Our target was the preprotein translocase subunit YajC from Pseudomonadota: MKLLVVLLTVLAGVWLWKRGRQRQVPPRARPAPAPTLPMVRCTRCGTHVPGDEAIAGQRGTYCSTAHRRESEGA

We started from this antibody Fv: VH: QVQLVQSGAEVKKPGSSVKVSCKASGGTFSRYASHWVRQAPGQGLEYLGYIFPLDGDANYNEKFKGRVTITADKSTSTAYMELSSLRSEDTAVYYCARPGVTGDDYHIGYWGQGTMVTVSS VL: DVVMTQSPLSLPVTLGQPASISCRSSQSDDYDDGDDNLYWFQQRPGQSPRRLIYKVSNRDSGVPDRFSGSGSGTDFTLKISRVEAEDVGVYYCMQGGFKLNTFGQGTKLEIK

Predicted starting complex, target first:
């Protein structure tokens, strides 16, 4: 009984620590089918887009080329 | 898995130009910046510039302005770096690199194998 | 122009001992993405560079946990808790938070 509680507490702590180090806004803690594409936030407007649809610029991620140019231009 | 495969080694004379290619496979090309970095023998890494293939926006290290041109061909998923008016100091391994995009990981993460360019009289 | 200064430039270390590499930026990254854009790369002899750490402290996939990054503003550090023979190579910091990227001079880690 007590060994199981200690083990589960340690495992939960390690799991939460890893999530914090990934610096993601955590979704609801549910087992998710892999693989889900991580959502990224547009640096210009804050809109969330799937990572493979996002534009990876020099100084951030963006939902469109217009927002990348506005943030990184000139 | 993204892989970057560069063109083969080149030997060039001073005053000529070289164009190195970098073909991306296994991933998205047009939405990720393509970066170019060089390394002279026994020296450190030196950044040349990048292109953003989706709209053709390119930015260059001022040290190489006027001599370096970076382009991309979306239909072949290939980025190019051309360096003109070559000098012996331009002898180096030239790398292409590009980001992975997963959460906070939008910057340089994948590197090509390198292309040796030798400039000799 | 941003200048990145690494210290030391040469780092002989006894196997199993800790190592620490400093990287200083001439300017603070004032870009508004919420995090410092400081990266660490390892280049083993004869190989292309490999990313170790992204955005100051995040280990890349497959990087051993003996590597850690820290710092903020203009001062950053890469630490190796126990140096192994496979750690031989040159380590570069890179500032990625400006219009262009800038590498440090590199730190050559050798086993003495």
């Amino acid at each position: 009984m007590k060994l199981l509680v200690v083990l589960l507490t340690v495992l939960a702590g390690v799991w939460l620590w890893k999530r914090g180090r990934q610096r993601q806004v955590p979704p609801r803690a549910r087992p998710a089918p892999a693989p889900t594409l991580p959502m990224v936030r547009c640096t210009r407007c804050g809109t969330h887009v799937p990572g493979d649809e996002a534009i990876a610029g020099q100084r951030g991620t963006y939902c469109s080329t217009a927002h990348r140019r506005e943030s990184e231009g000139a | 898995q993204v892989q970057l495969v560069q063109s083969g080694a080149e030997v060039k004379k001073p005053g000529s130009s070289v164009k190195v290619s970098c073909k991306a496979s296994g991933g998205t090309f047009s939405r990720y910046a393509s970066h170019w970095v060089r390394q002279a023998p026994g020296q450190g890494l030196e950044y040349l510039g990048y292109i953003f293939p989706l709209d053709g926006d390119a930015n260059y290290n001022e040290k190489f302005k006027g001599r370096v041109t970076i382009t991309a061909d979306k239909s072949t998923s290939t980025a190019y770096m051309e360096l003109s008016s070559l000098r012996s100091e331009d002898t180096a391994v030239y790398y292409c690199a590009r980001p992975g995009v997963t959460g906070d990981d939008y910057h340089i993460g994948y590197w090509g194998q390198g292309t040796m360019v030798t400039v000799s009289s | 122009d941003v200048v990145m200064t690494q210290s030391p430039l040469s780092l002989p270390v006894t196997l199993g001992q800790p190592a620490s590499i400093s990287c200083r930026s001439s300017q603070s990254d004032d870009y508004d993405d919420g995090d410092d854009n400081l990266y660490w790369f390892q280049q083993r002899p004869g190989q292309s560079p490999r990313r170790l750490i992204y955005k100051v402290s995040n280990r890349d996939s497959g990087v051993p946990d003996r590597f850690s990054g820290s710092g903020s503003g203009t001062d950053f550090t890469l630490k190796i808790s126990r140096v192994e023979a496979e750690d031989v190579g040159v380590y570069y910091c890179m500032q990625g938070g400006f219009k262009l990227n800038t590498f440090g001079q590199g730190t050559k880690l050798e086993i003495k």

The site centred on the target's loop from G51 to T61, with P38 and the helical residues T65, R68 and R69 nearby. The heavy chain (HC) lay along this loop and against the helix, while the light chain (LC) met the target around Q58 and R59. I'll mark antibody residues HC or LC and leave the target's unmarked, numbering each chain sequentially. The structures and binding changes you'll hear about were predicted by computer, not observed in an experiment.

## Variant 1: HC H107D/LC Y31W

Engineered into the starting design, HC H107D/LC Y31W was predicted to loosen binding greatly. HC H107 had rested against Q58 and hydrogen-bonded to its backbone, while LC Y31 had touched R59 and bonded to Y62. The variant could not be placed reliably on the target. A charge beside Q58 or a larger ring beside R59 might have been responsible, but we couldn't separate them. The starting design remained the running best.

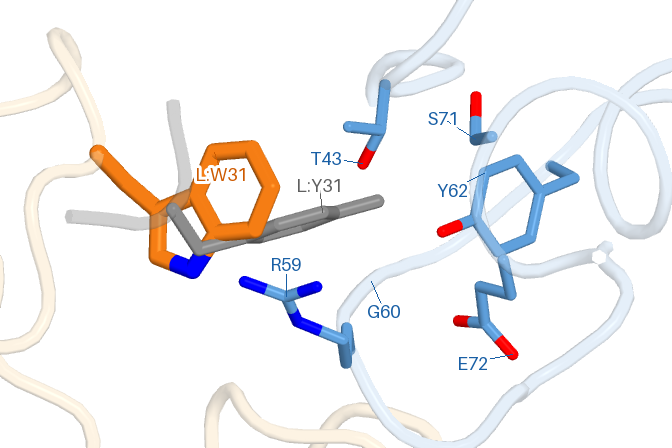
LC Y31W laid onto the earlier pose, with the old side chain gray, the new one orange, and target residues including R59 and Y62 blue. Throughout, dashed lines are the polar contacts of just the one model drawn; the text counts only contacts that most of the models share.

## Variant 2: HC V101Y

Given HC V101Y, the variant was expected to roughly equal the running best in binding. The valine had only grazed V40, G51 and A56, and the tyrosine only grazed P38 and G51. The ring apparently found little to hold, and it wasn't kept.

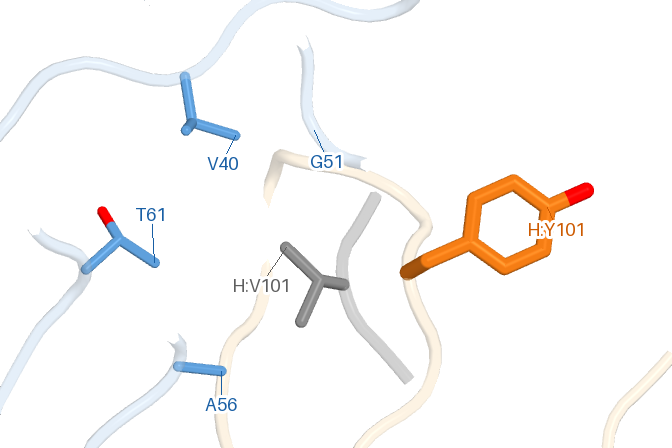
HC V101Y with target V40, G51, A56 and T61.

## Variant 3: HC R31Y

Introducing HC R31Y lowered predicted binding. The arginine had leaned on E53 and I55 and bonded to the backbone of E53, while its own backbone paired with that of A56. With tyrosine, no dependable pose emerged. Perhaps a rigid ring fitted poorly so close to the target's loop. The arginine stayed.

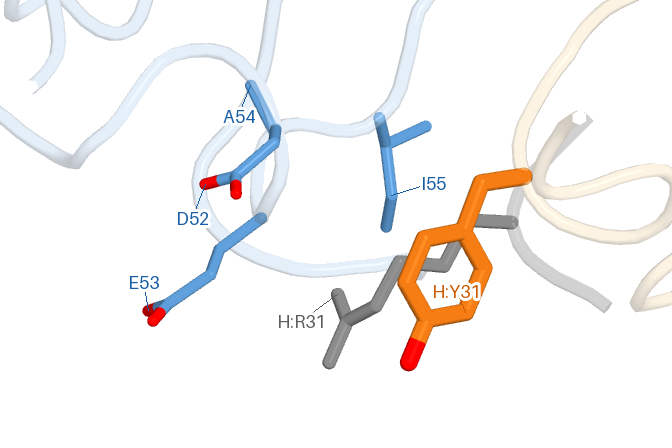
HC R31Y beside target D52 to I55.

## Variant 4: HC R31G/L54F

Built into the running best, HC R31G/L54F sharply weakened computed binding. It removed the side chain beside E53 and enlarged the one touching I55 and T65. The new pose was uncertain, so crowding by phenylalanine was only a guess, and neither replacement could be singled out. Both were dropped.

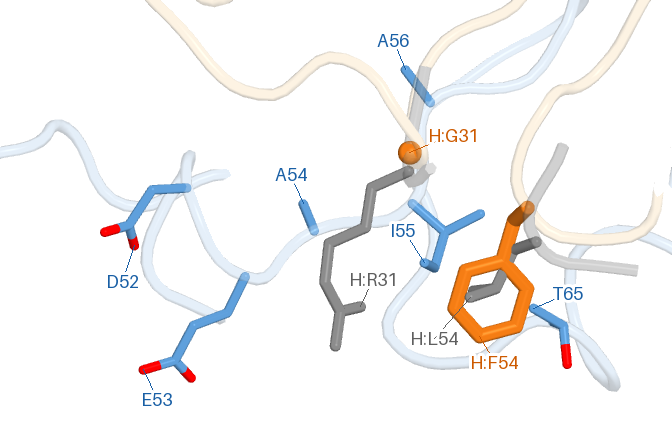
HC R31G/L54F with target D52 to A56 and T65.

## Variant 5: HC A33L/LC G96I

Given HC A33L/LC G96I, the variant was expected to bind far better than the running best. HC L33 kept the alanine's backbone hydrogen bond with A56 and added packing against G57 and Q58. LC I96 also pressed against Q58, which the glycine had hardly reached.

Elsewhere, the backbones of LC G97 and LC L100 gained hydrogen bonds to Q58, and HC Y32 gained one to the backbone of G51. LC F98 lost its bond to Q58, and HC L54 its contact with I55. The two larger aliphatic side chains plausibly filled space around the glutamine, though the credit belonged to the pair. This became the running best.

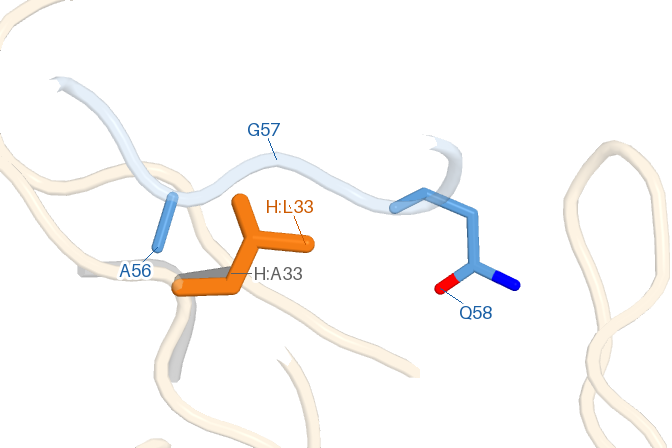
HC A33L with target A56, G57 and Q58.

## Variant 6: HC D55N/LC L100Y

Introducing HC D55N/LC L100Y lowered modelled binding severely. HC D55 had formed salt bridges with R68 and R69, and the backbone of LC L100 had bonded to Q58. No trustworthy pose remained. Neutralizing the aspartate may have cost attraction to the arginines, or the tyrosine may have disturbed the antibody loop holding Q58. Neither went forward.

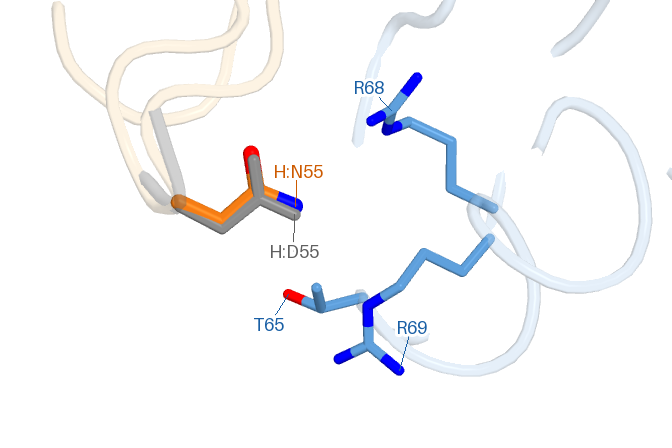
HC D55N laid onto the earlier pose, with target T65, R68 and R69.

## Variant 7: HC L33P

Placed in the running best, HC L33P loosened predicted binding. Proline touched A56, but the backbone bond to A56 and the packing on G57 and Q58 were gone, and neighbouring contacts rearranged. Proline has no amide hydrogen to donate, which probably contributed to the loss. The leucine stayed.

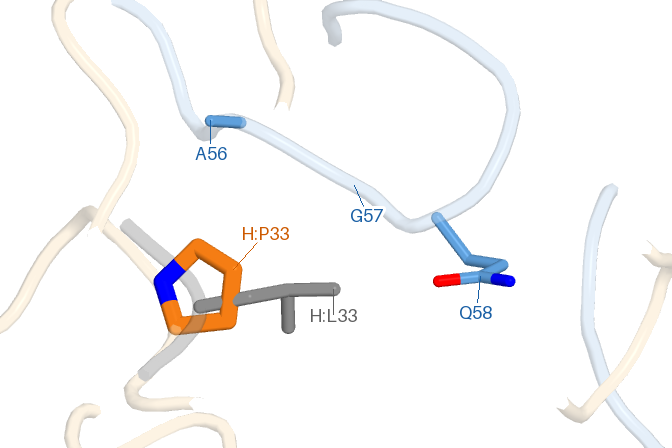
HC L33P with target A56, G57 and Q58.

## Variant 8: HC L33F

Given HC L33F, the variant was expected to fall short of the running best in binding. Yet phenylalanine kept the leucine's contacts with A56, G57 and Q58, and even reached R68. The contacts didn't explain the loss, though a flat ring may have suited the space less well. It was set aside.

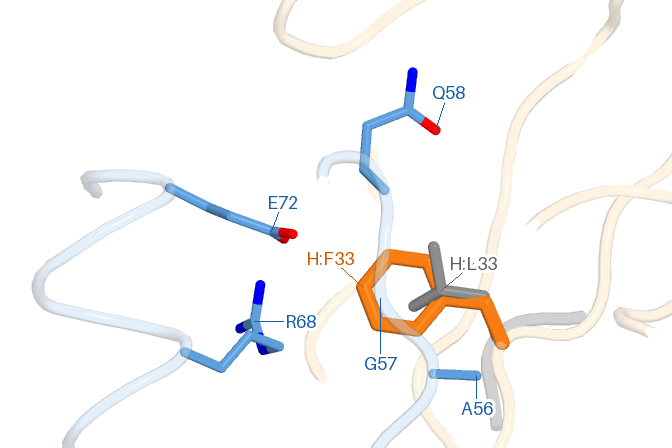
HC L33F with target A56 to Q58, R68 and E72.

## Variant 9: HC Y32R/L33W

Introducing HC Y32R/L33W greatly reduced predicted binding. HC Y32 had bonded to the backbone of G51 and rested on A56, next to where HC L33 held A56 to Q58. The variant had no reliable pose. Tryptophan might have been too bulky, but exchanging tyrosine for arginine could also have mattered. The running best stood.

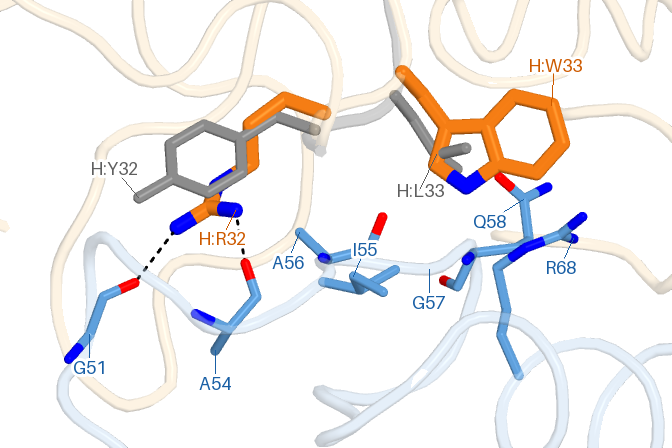
HC Y32R/L33W with target G51, A54 to Q58 and R68.

## Variant 10: HC F52L

Engineered into the running best, HC F52L tightened predicted binding. Phenylalanine had packed against I55, T65 and R68. Leucine kept I55 and R68, and nearby HC L54 regained its contact with I55. The smaller side chain may have let both leucines settle around that hydrophobic residue. This became the running best.

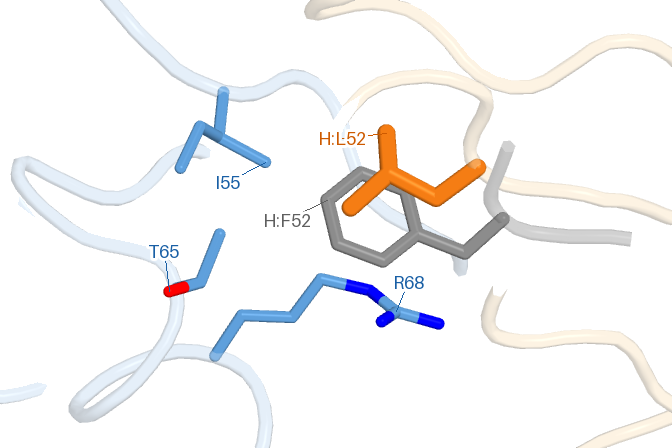
HC F52L with target I55, T65 and R68.

## Variant 11: LC Y31D

With LC Y31D, the variant was expected to bind about as well as the running best. By now the tyrosine had no lasting contact with the target, and the aspartate merely brushed R59. An opposite charge apparently offered little without a salt bridge, and it wasn't kept.

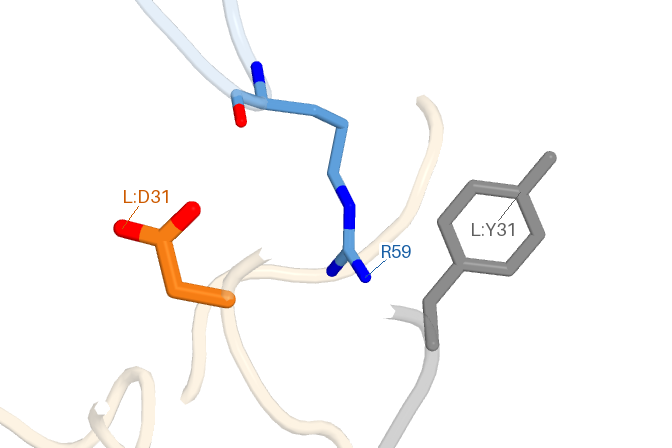
LC Y31D near target R59, with the old binder laid onto the new pose.

## Variant 12: HC P99L/Y106S

Introducing HC P99L/Y106S lowered computed binding. HC P99 had grazed A56 and HC Y106 had rested on T61, whereas neither new residue held a steady contact. The pose shifted, adding contacts with R59 and R69 but breaking hydrogen bonds to the backbones of G51, A56 and Q58. The rigid proline, the tyrosine ring or both may have supported the earlier alignment. Both were retained.

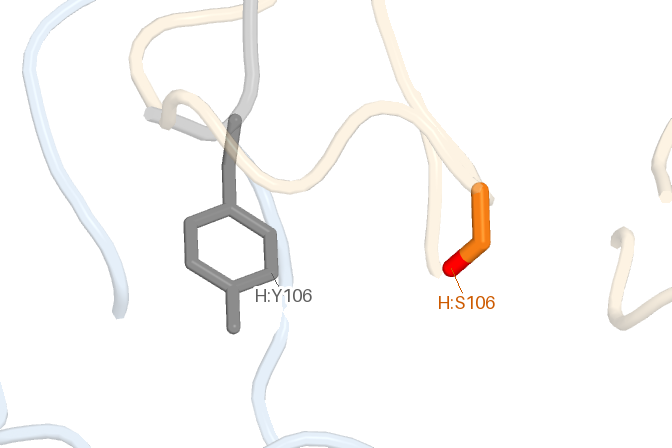
HC Y106S, with the old binder laid onto the new pose and no target residue near enough to draw.

## Variant 13: HC H107N/LC N37S

Built into the running best, HC H107N/LC N37S roughly preserved predicted binding. HC N107 kept the histidine's hydrogen bonds to the backbone and side chain of Q58. It lost the packing there, but HC Y106 now leaned on Q58. LC S37 gave up only a faint contact with R59, which LC Y31 now touched. A neutral hydrogen-bonding partner for Q58 seemed sufficient, but the running best didn't change.

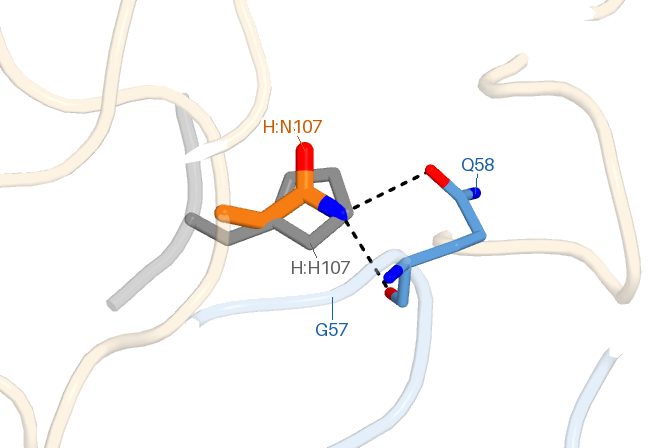
HC H107N with target G57 and Q58.

## Variant 14: HC R31G

Given HC R31G, the variant was expected to about match the running best in binding. Glycine lost the arginine's contacts with E53, A54 and I55 but kept the backbone bond to A56, while LC Y31 picked up R59. So the backbone may have mattered more here than the side chain. That cast suspicion on HC L54F in variant 4, although the background differed. The glycine wasn't carried forward.

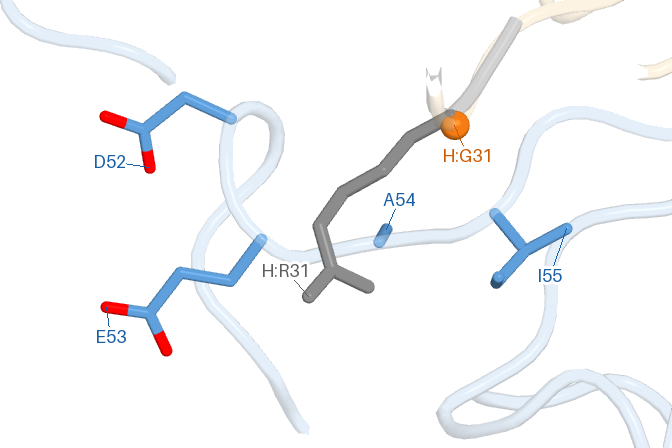
HC R31G beside target D52 to I55.

## Variant 15: LC D29N

Introducing LC D29N left modelled binding essentially intact. The salt bridge to R59 disappeared and the asparagine found no steady partner, while LC Y31 came to rest on R59. The bridge may have been worth little, or the new packing may have compensated. The aspartate stayed.

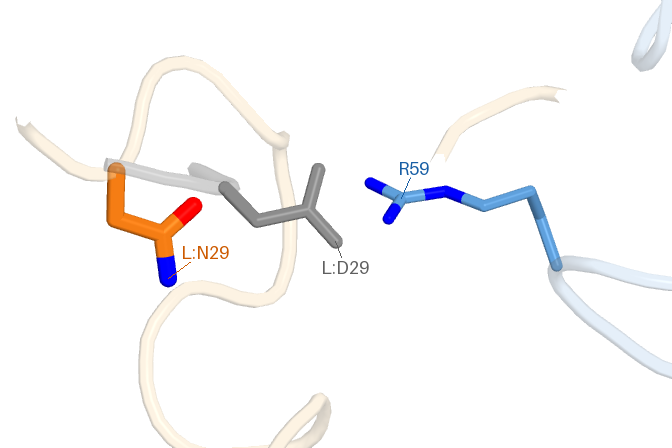
LC D29N with target R59.

## The overall best and what the predictions favored

Variant 10 was the overall best, carrying HC A33L/F52L and LC G96I. It was predicted to bind far better than the start, with a confidently modelled interface.

Here was its sequence: VH: QVQLVQSGAEVKKPGSSVKVSCKASGGTFSRYLSHWVRQAPGQGLEYLGYILPLDGDANYNEKFKGRVTITADKSTSTAYMELSSLRSEDTAVYYCARPGVTGDDYHIGYWGQGTMVTVSS VL: DVVMTQSPLSLPVTLGQPASISCRSSQSDDYDDGDDNLYWFQQRPGQSPRRLIYKVSNRDSGVPDRFSGSGSGTDFTLKISRVEAEDVGVYYCMQIGFKLNTFGQGTKLEIK

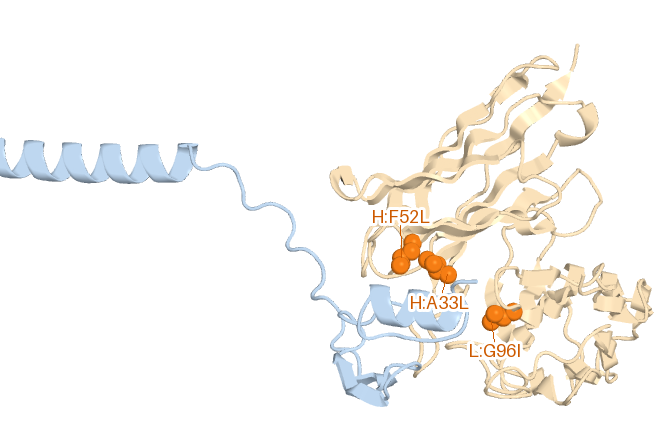
The final complex, with the target pale blue, the binder pale orange and the side chains changed from the start as orange spheres.

So what did this target want? The predictions favored a snug enclosure for Q58. HC L33 and LC I96, introduced together, supplied aliphatic packing alongside HC Y50. Hydrogen bonds came from LC N101, the backbones of LC G97 and LC L100, and histidine or asparagine at HC 107. The backbones at HC 31 and HC 33 paired with A56.

Around I55, the predictions favored leucines at HC 52 and HC 54, with the acidic HC D55 and HC D57 facing R69 and R68. The single replacements tried at HC 101, LC 29 and LC 31 made little difference.

They argued against proline at HC 33, and against the aromatic rings tried at HC 31, HC 33 and HC 52. Less certainly, because the replacements came in pairs, they discouraged neutralizing HC D55, enlarging HC L54, putting an acid at HC 107, or giving up HC P99 and HC Y106. Overall, they favored medium-sized aliphatic side chains that fitted against the target's loop while leaving its backbone hydrogen bonds to the antibody in place.